Scientist: The target is a cation transporter from Bacillales, possibly just one domain of it. Where is the site?

Colleague: It lies on two helical stretches and the loops that follow them. All structures and outcomes here are computed, so every change in binding is a prediction rather than a measurement.

Scientist: The target sequence is: MITAKMIVQNMKTEQDKQKVDAVLHDVWGVRQVEADLTTKEVLISYNENAASLHDFEQAIIDCGYQLAPQAE

The starting antibody Fv is: VH: QVQLQQSGAELAKPGASVNLSCKASGYTFTSYYMHWVKQRPGQGLEWIGYILAKYGFISYNQQFKDKATLTADKSSSTAYMQLSRLTYEDSSVYYCARLPIRGGGGPYAMDVWGTGTTVTVSS VL: DVLMTQIPLSLPVSLGDQASISCRSSQNLVLSDGESYLEWYLQKPGQSPKLLIYKVSNLASGVPDRFSGSGSGTDFTLKISRVEAEDLGVYYCFQRYQVPPTFGSGTKLEIK

Structure prediction before any mutation:
């Protein structure tokens, strides 16, 4: 179990938060998703043997949201 | 076989509305986004929006938010697009195309497109 | 919106020639992991677009290996090592990394 953090730049409303939450929970291996509309931060607790950061990025982009560049 | 069968050609007058359909077969309808794309005669492709029937999520290109209305019927595996207040600029071929919800091992892109529906707006 | 510029707009060739099509985005399409969501579609006359390449360089199922894709950042290229008659049509690059997703203007591959 590890945690990833992403910044979802255009997540502005509760509806946006619900979309992001739903599509991330569809990724197999995700345990917990916490999204904050003020900071635009999304924290994902997941099984690193079942999922990767790439899977979460794909899910967010595909549902129409923009990710901030990350420093890694 | 995976197929997206679109409804037949539409001839409409300015100011009217038309409803276009895209019937999916050969795959799980709720596991894919359905995207809609416009192509004017002799011109390129414009993204209209998507619907994800699993959750009822819809997203529009801002240029089309007052023109297009996307719906889906899970029981018939059919996506719909209504075009309202038609003008001559709405005369185009309209395509549906699927996109997987989750990446997997295959093409993570719009791998299957519908047959296209031609809409002609004429007085 | 991300502007996708294709060069050339028209590419006349003889069968058997090499062909090269350029696509440039107005914004960087690269994520922190180096992936770019850049795709190539071919629309043959009278047909729907068909997926050729996804994630810059991956051939879709059934696409011949005479097709290749490359590039990163803002500059992307599709190449055909030996053009065949079935390759004729309009090629579109497509980004879905930034909202709204956008297509390039198209490159028509046609016989001289």
């Amino acid at each position: 179990m590890i945690t990833a953090k992403m910044i979802v730049q255009n997540m502005k409303t509760e509806q946006d938060k619900q979309k992001v939450d739903a599509v991330l929970h569809d990724v197999w291996g995700v345990r917990q998703v916490e999204a904050d509309l003020t900071t635009k931060e999304v924290l994902i607790s997941y099984n690193e043997n079942a999922a990767s950061l790439h899977d979460f990025e794909q899910a967010i982009i595909d549902c129409g949201y923009q990710l901030a560049p990350q420093a890694e | 076989q995976v197929q997206l069968q679109q409804s037949g050609a539409e001839l409409a007058k300015p100011g009217a509305s038309v409803n276009l359909s895209c019937k999916a077969s050969g795959y799980t309808f709720t596991s894919y986004y359905m995207h809609w794309v416009k192509q004017r005669p002799g011109q390129g492709l414009e993204w209209i929006g998507y619907i994800l029937a699993k959750y009822g999520f819809i997203s529009y290109n801002q240029q089309f938010k007052d023109k297009a209305t996307l719906t889906a019927d899970k029981s018939s595996s059919t996506a719909y697009m209504q075009l309202s207040r038609l003008t001559y600029e709405d005369s185009s071929v309209y395509y549906c195309a699927r996109l997987p919800i989750r990446g997997g091992g295959g093409p993570y892109a719009m791998d299957v497109w519908g047959t296209g529906t031609t809409v002609t707006v004429s007085s | 919106d991300v502007l996708m510029t294709q060069i050339p707009l028209s590419l006349p060739v003889s069968l058997g020639d090499q062909a090269s099509i350029s696509c440039r985005s107005s914004q960087n399409l690269v994520l922190s992991d180096g992936e770019s969501y850049l795709e190539w579609y071919l629309q043959k006359p009278g047909q729907s677009p068909k997926l050729l390449i996804y994630k810059v360089s991956n051939l879709a199922s059934g696409v011949p290996d005479r097709f290749s894709g490359s590039g990163s950042g803002t500059d992307f290229t599709l190449k055909i090592s030996r053009v065949e008659a079935e390759d004729l049509g309009v090629y579109y690059c497509f980004q879905r990394y930034q909202v709204p997703p956008t297509f390039g203007s198209g490159t028509k591959l046609e016989i001289k």

Numbering is sequential along each chain. H: and L: mark the antibody's heavy and light chains, and target residues have no prefix. Each trial is compared with the template, the best design so far. What about Y to N at position H:33 with R to H at H:102?

Colleague: H:Y33 packs against D62 and C63 and hydrogen-bonds to the C63 backbone, while H:R102 grazes D26 and V27. The predicted effect is strongly negative, and no reliable pose emerges. Losing the tyrosine is a plausible cause, but the substitutions aren't separated.

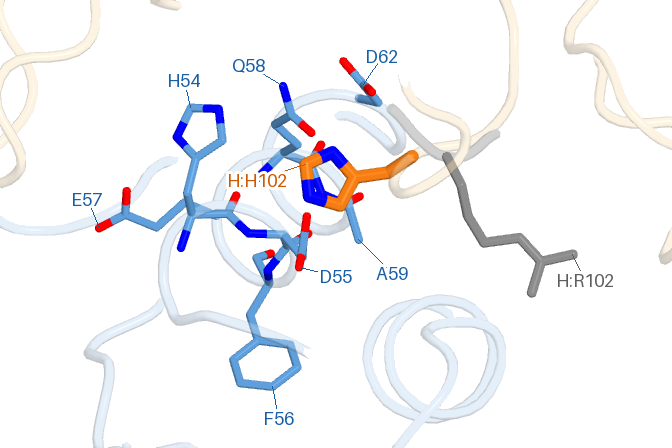
R to H at H:102, overlaid on the template's pose near D55, Q58 and A59, with the old side chain gray, the new orange and target residues blue. Only one of the repeated predictions is pictured each time, with dashes for its possible hydrogen bonds; the text follows the consensus of the predictions, so the two can differ.

Scientist: And R to K at H:102 alone?

Colleague: Giving up that light touch on D26 and V27 has a neutral predicted effect. The lysine lies against D55 and A59 and forms a salt bridge with D55, apparently an even trade.

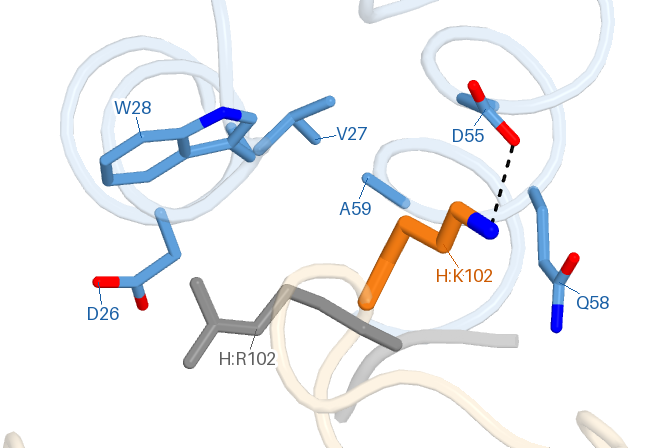
R to K at H:102, with D26, V27, D55 and A59.

Scientist: What about I to K at H:58?

Colleague: H:I58 hydrogen-bonds to K19 through its own backbone. The substitution is expected neither to help nor to hurt. Lysine keeps that bond, which needs no particular side chain.

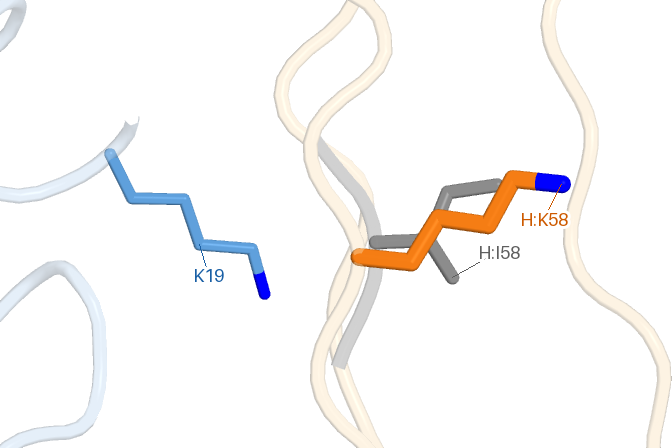
I to K at H:58, beside K19.

Scientist: Y to V at H:50?

Colleague: H:Y50 rests on C63 and hydrogen-bonds to its backbone. This is expected to hurt, and the pose becomes uncertain. Valine presumably falls short of C63, and it has no hydroxyl to offer.

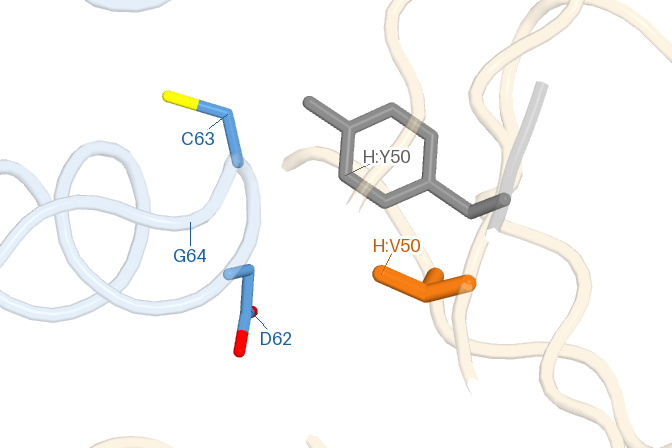
Y to V at H:50, with D62, C63 and G64.

Scientist: Suppose Y to S at H:33 comes with Y to L at H:55?

Colleague: H:Y33 holds D62 and C63, and H:Y55 covers A22 and D26, hydrogen-bonding to the latter. The predicted effect is large and negative, with no dependable pose. Two rings and their long-reaching hydroxyls go at once, so neither position can be singled out.

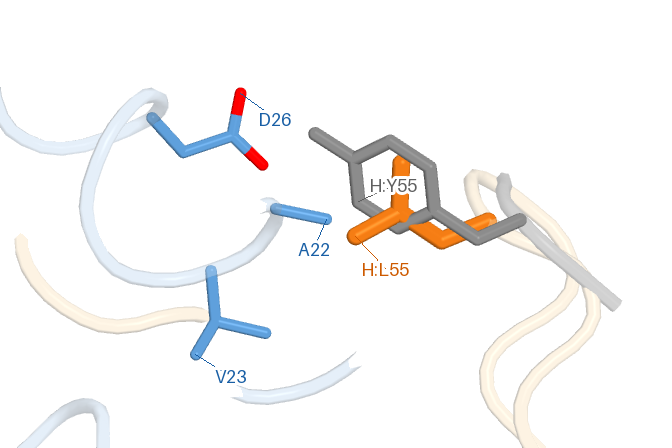
Y to L at H:55, overlaid on the template's pose near A22, V23 and D26.

Scientist: How about F to I at H:57 with R to Y at L:96?

Colleague: H:F57 sits against K19 and A22, and L:R96 makes a salt bridge with D62. The pair is expected to hurt badly, and the antibody can't be placed with confidence. The lost ring, the lost charge or both could be responsible.

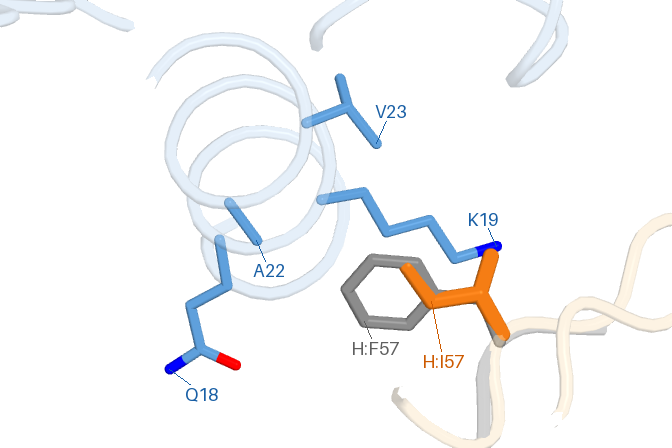
F to I at H:57, overlaid on the template's pose near K19, A22 and V23.

Scientist: S to R at L:32?

Colleague: The serine touches Q70. Predicted binding stays about level. Arginine keeps that contact and adds a salt bridge to E57, while L:K55 gains a hydrogen bond to Q58. Why these bring no benefit is unclear.

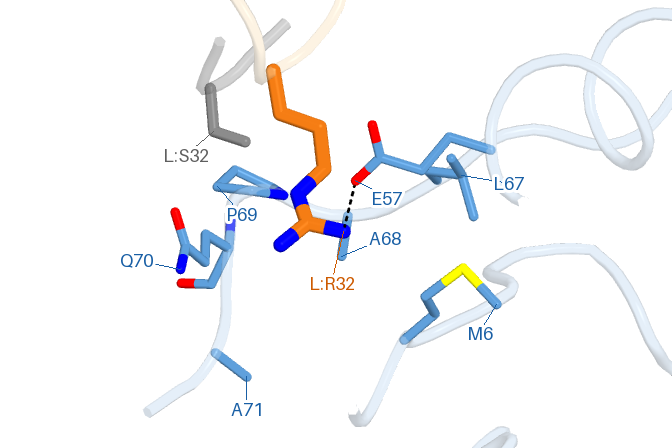
S to R at L:32, with E57 and Q70.

Scientist: What does F to D at H:57 do?

Colleague: It removes the ring from K19 and A22, and the predicted effect is strongly negative. No trustworthy pose results. Aspartate might seem a partner for K19, but this spot probably needs a broad nonpolar surface.

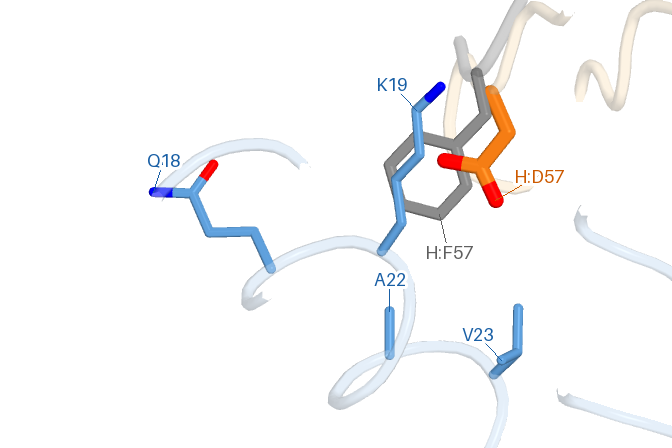
F to D at H:57, overlaid on the template's pose near K19, A22 and V23.

Scientist: And I to W at H:58 with G to K at H:103?

Colleague: H:I58 has its backbone bond to K19, and H:G103 has no lasting target contact. The predicted effect is positive, so both enter the template. Tryptophan keeps the backbone bond, and lysine forms a salt bridge with D55. That charge pair is a plausible reason, though neither substitution is tested alone.

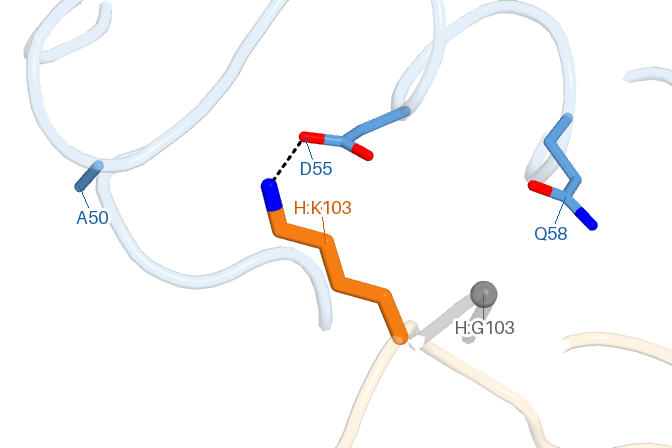
G to K at H:103, with D55 and Q58.

Scientist: D to E at L:33?

Colleague: L:D33 contacts H54 but sits close to the like-charged E57. This is expected to help greatly, and it is carried forward. Glutamate still meets H54, and its extra length may let the charge escape E57. Elsewhere, H:R102 settles against D26 and V27, and the L:R96 backbone gains a hydrogen bond to Q58.

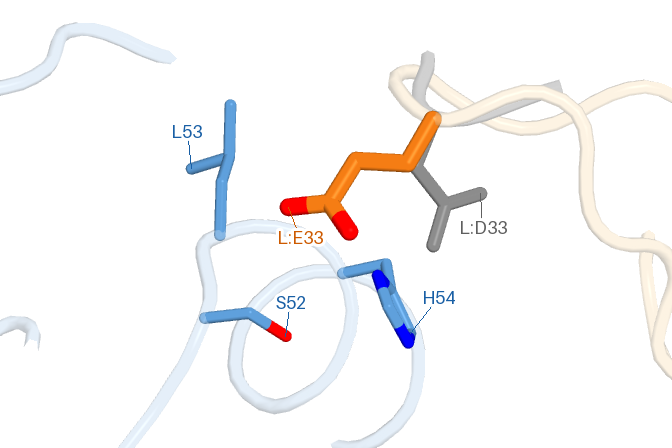
D to E at L:33, with L53 and H54.

Scientist: What about L to V at H:99?

Colleague: The leucine leans on D62. Shortening it is expected to hurt severely. Valine makes no stable target contact, H:Y33 loses its bond to C63, and H:R102 loses its hold on V27 and the D26 backbone. Although L:E35 gains contact with H54, the leucine seems to brace its neighbors.

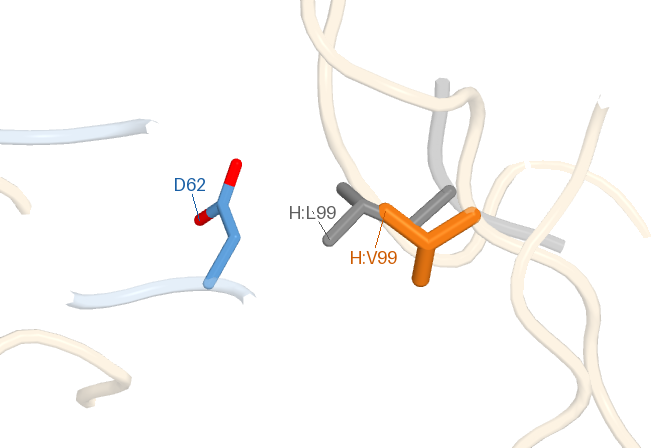
L to V at H:99, beside D62.

Scientist: Y to W at H:33?

Colleague: That replaces the tyrosine packed on D62 and C63 and bonded to the C63 backbone. A large negative effect is predicted. Tryptophan keeps the packing and reaches V23 too, but the hydrogen bond disappears. Extra bulk apparently can't replace a well-placed hydroxyl, which the earlier asparagine and serine couldn't supply at that distance either.

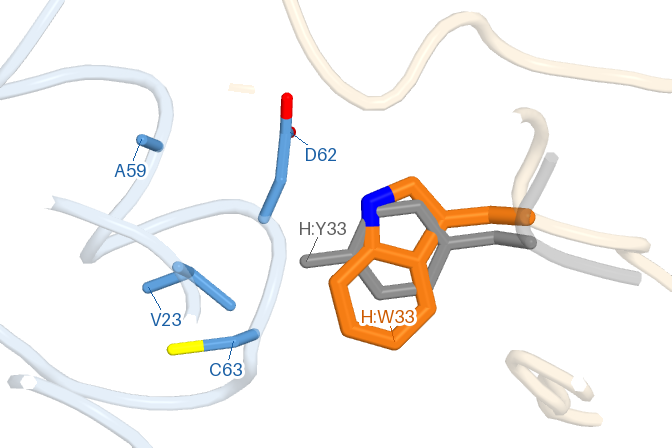
Y to W at H:33, with V23, D62 and C63.

Scientist: And Y to R at L:37?

Colleague: In this template, L:Y37 lies against H54 and Q58. The substitution is expected to help, and the template adopts it. Arginine keeps the H54 contact, hydrogen-bonds to Q58 and forms a salt bridge with D55, so it likely suits this acidic, polar patch better. L:L31 also gains contact with E57, and L:E35 with H54.

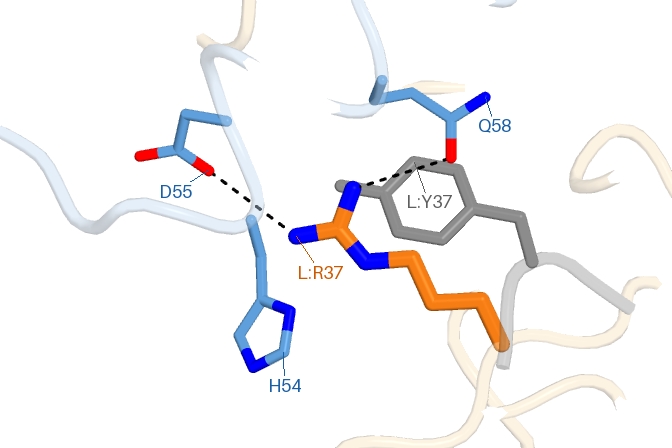
Y to R at L:37, with H54, D55 and Q58.

Scientist: F to L at H:57?

Colleague: The ring now spans K19, A22 and V23. The predicted effect is strongly negative. Leucine reaches only K19, which suggests that being hydrophobic isn't enough without the ring's breadth.

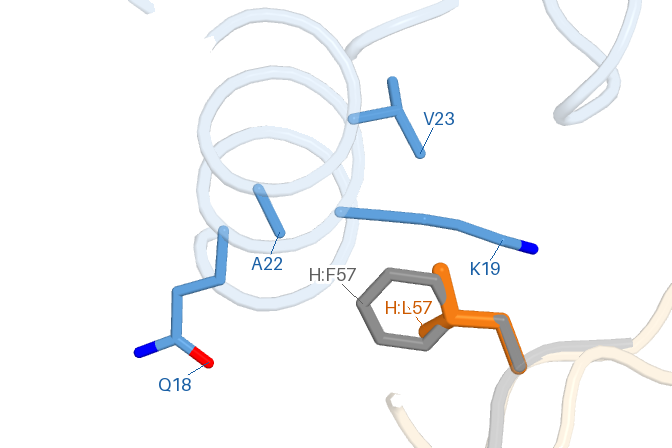
F to L at H:57, with K19, A22 and V23.

Scientist: What about L to R at L:31?

Colleague: The leucine rests against E57. Essentially no change in binding is predicted. Arginine forms a salt bridge with E57, touches L67 and hydrogen-bonds to the A68 backbone, but L:S32 loses contact with L53. Gains and losses may cancel.

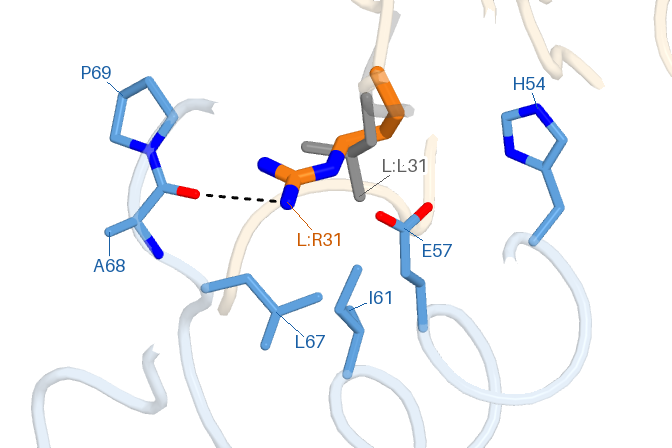
L to R at L:31, with E57, L67 and A68.

Scientist: And I to Y at H:101 with R to K at L:37?

Colleague: H:I101 touches D26, while L:R37 engages H54, D55 and Q58. Together the substitutions are expected to hurt. Tyrosine adds V23 and a hydrogen bond to D26, but lysine holds only Q58. H:R102 also loses its packing on D26 and V27, and H:K103 its packing on D55. The lost salt bridge at L:37 may matter, though the tyrosine could be disturbing its own loop.

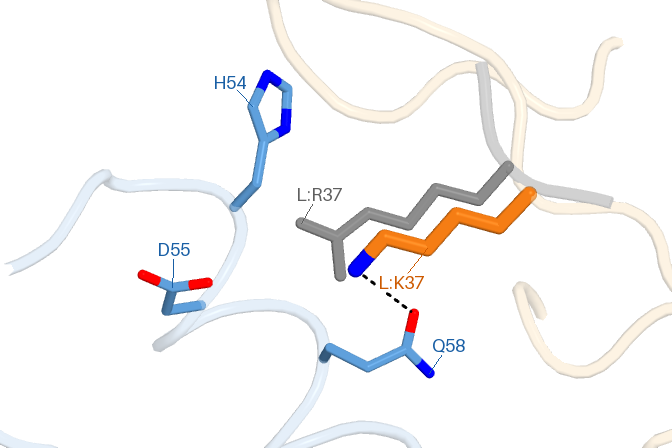
R to K at L:37, with H54, D55 and Q58.

Scientist: Which design comes out best overall?

Colleague: The one with I to W at H:58, G to K at H:103, D to E at L:33 and Y to R at L:37. It has a confidently modelled interface and is predicted to bind far better than the start.

Its sequence is: VH: QVQLQQSGAELAKPGASVNLSCKASGYTFTSYYMHWVKQRPGQGLEWIGYILAKYGFWSYNQQFKDKATLTADKSSSTAYMQLSRLTYEDSSVYYCARLPIRKGGGPYAMDVWGTGTTVTVSS VL: DVLMTQIPLSLPVSLGDQASISCRSSQNLVLSEGESRLEWYLQKPGQSPKLLIYKVSNLASGVPDRFSGSGSGTDFTLKISRVEAEDLGVYYCFQRYQVPPTFGSGTKLEIK

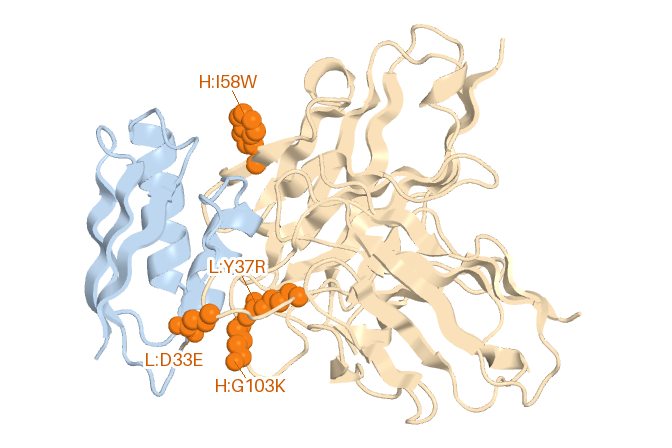
The final complex, with the target pale blue, the antibody pale orange and side chains that differ from the start as orange spheres.

Scientist: So what does this target want from a binder?

Colleague: The predictions favor tyrosines at H:33 and H:50 to bond with the C63 backbone, leucine at H:99 against D62, and phenylalanine at H:57 across K19, A22 and V23. H:Y55 at D26 and L:R96 at D62 also look worth keeping, though they change only in paired trials.

Around them, the predictions favor positive charge near D55, from arginine at L:37 and possibly lysine at H:103, and glutamate over aspartate at L:33. H:58 appears tolerant, and new salt bridges to E57 from L:31 or L:32 bring no clear predicted gain. Avoid shrinking the core side chains, trading the H:33 hydroxyl for bulk, or placing negative charge close to E57.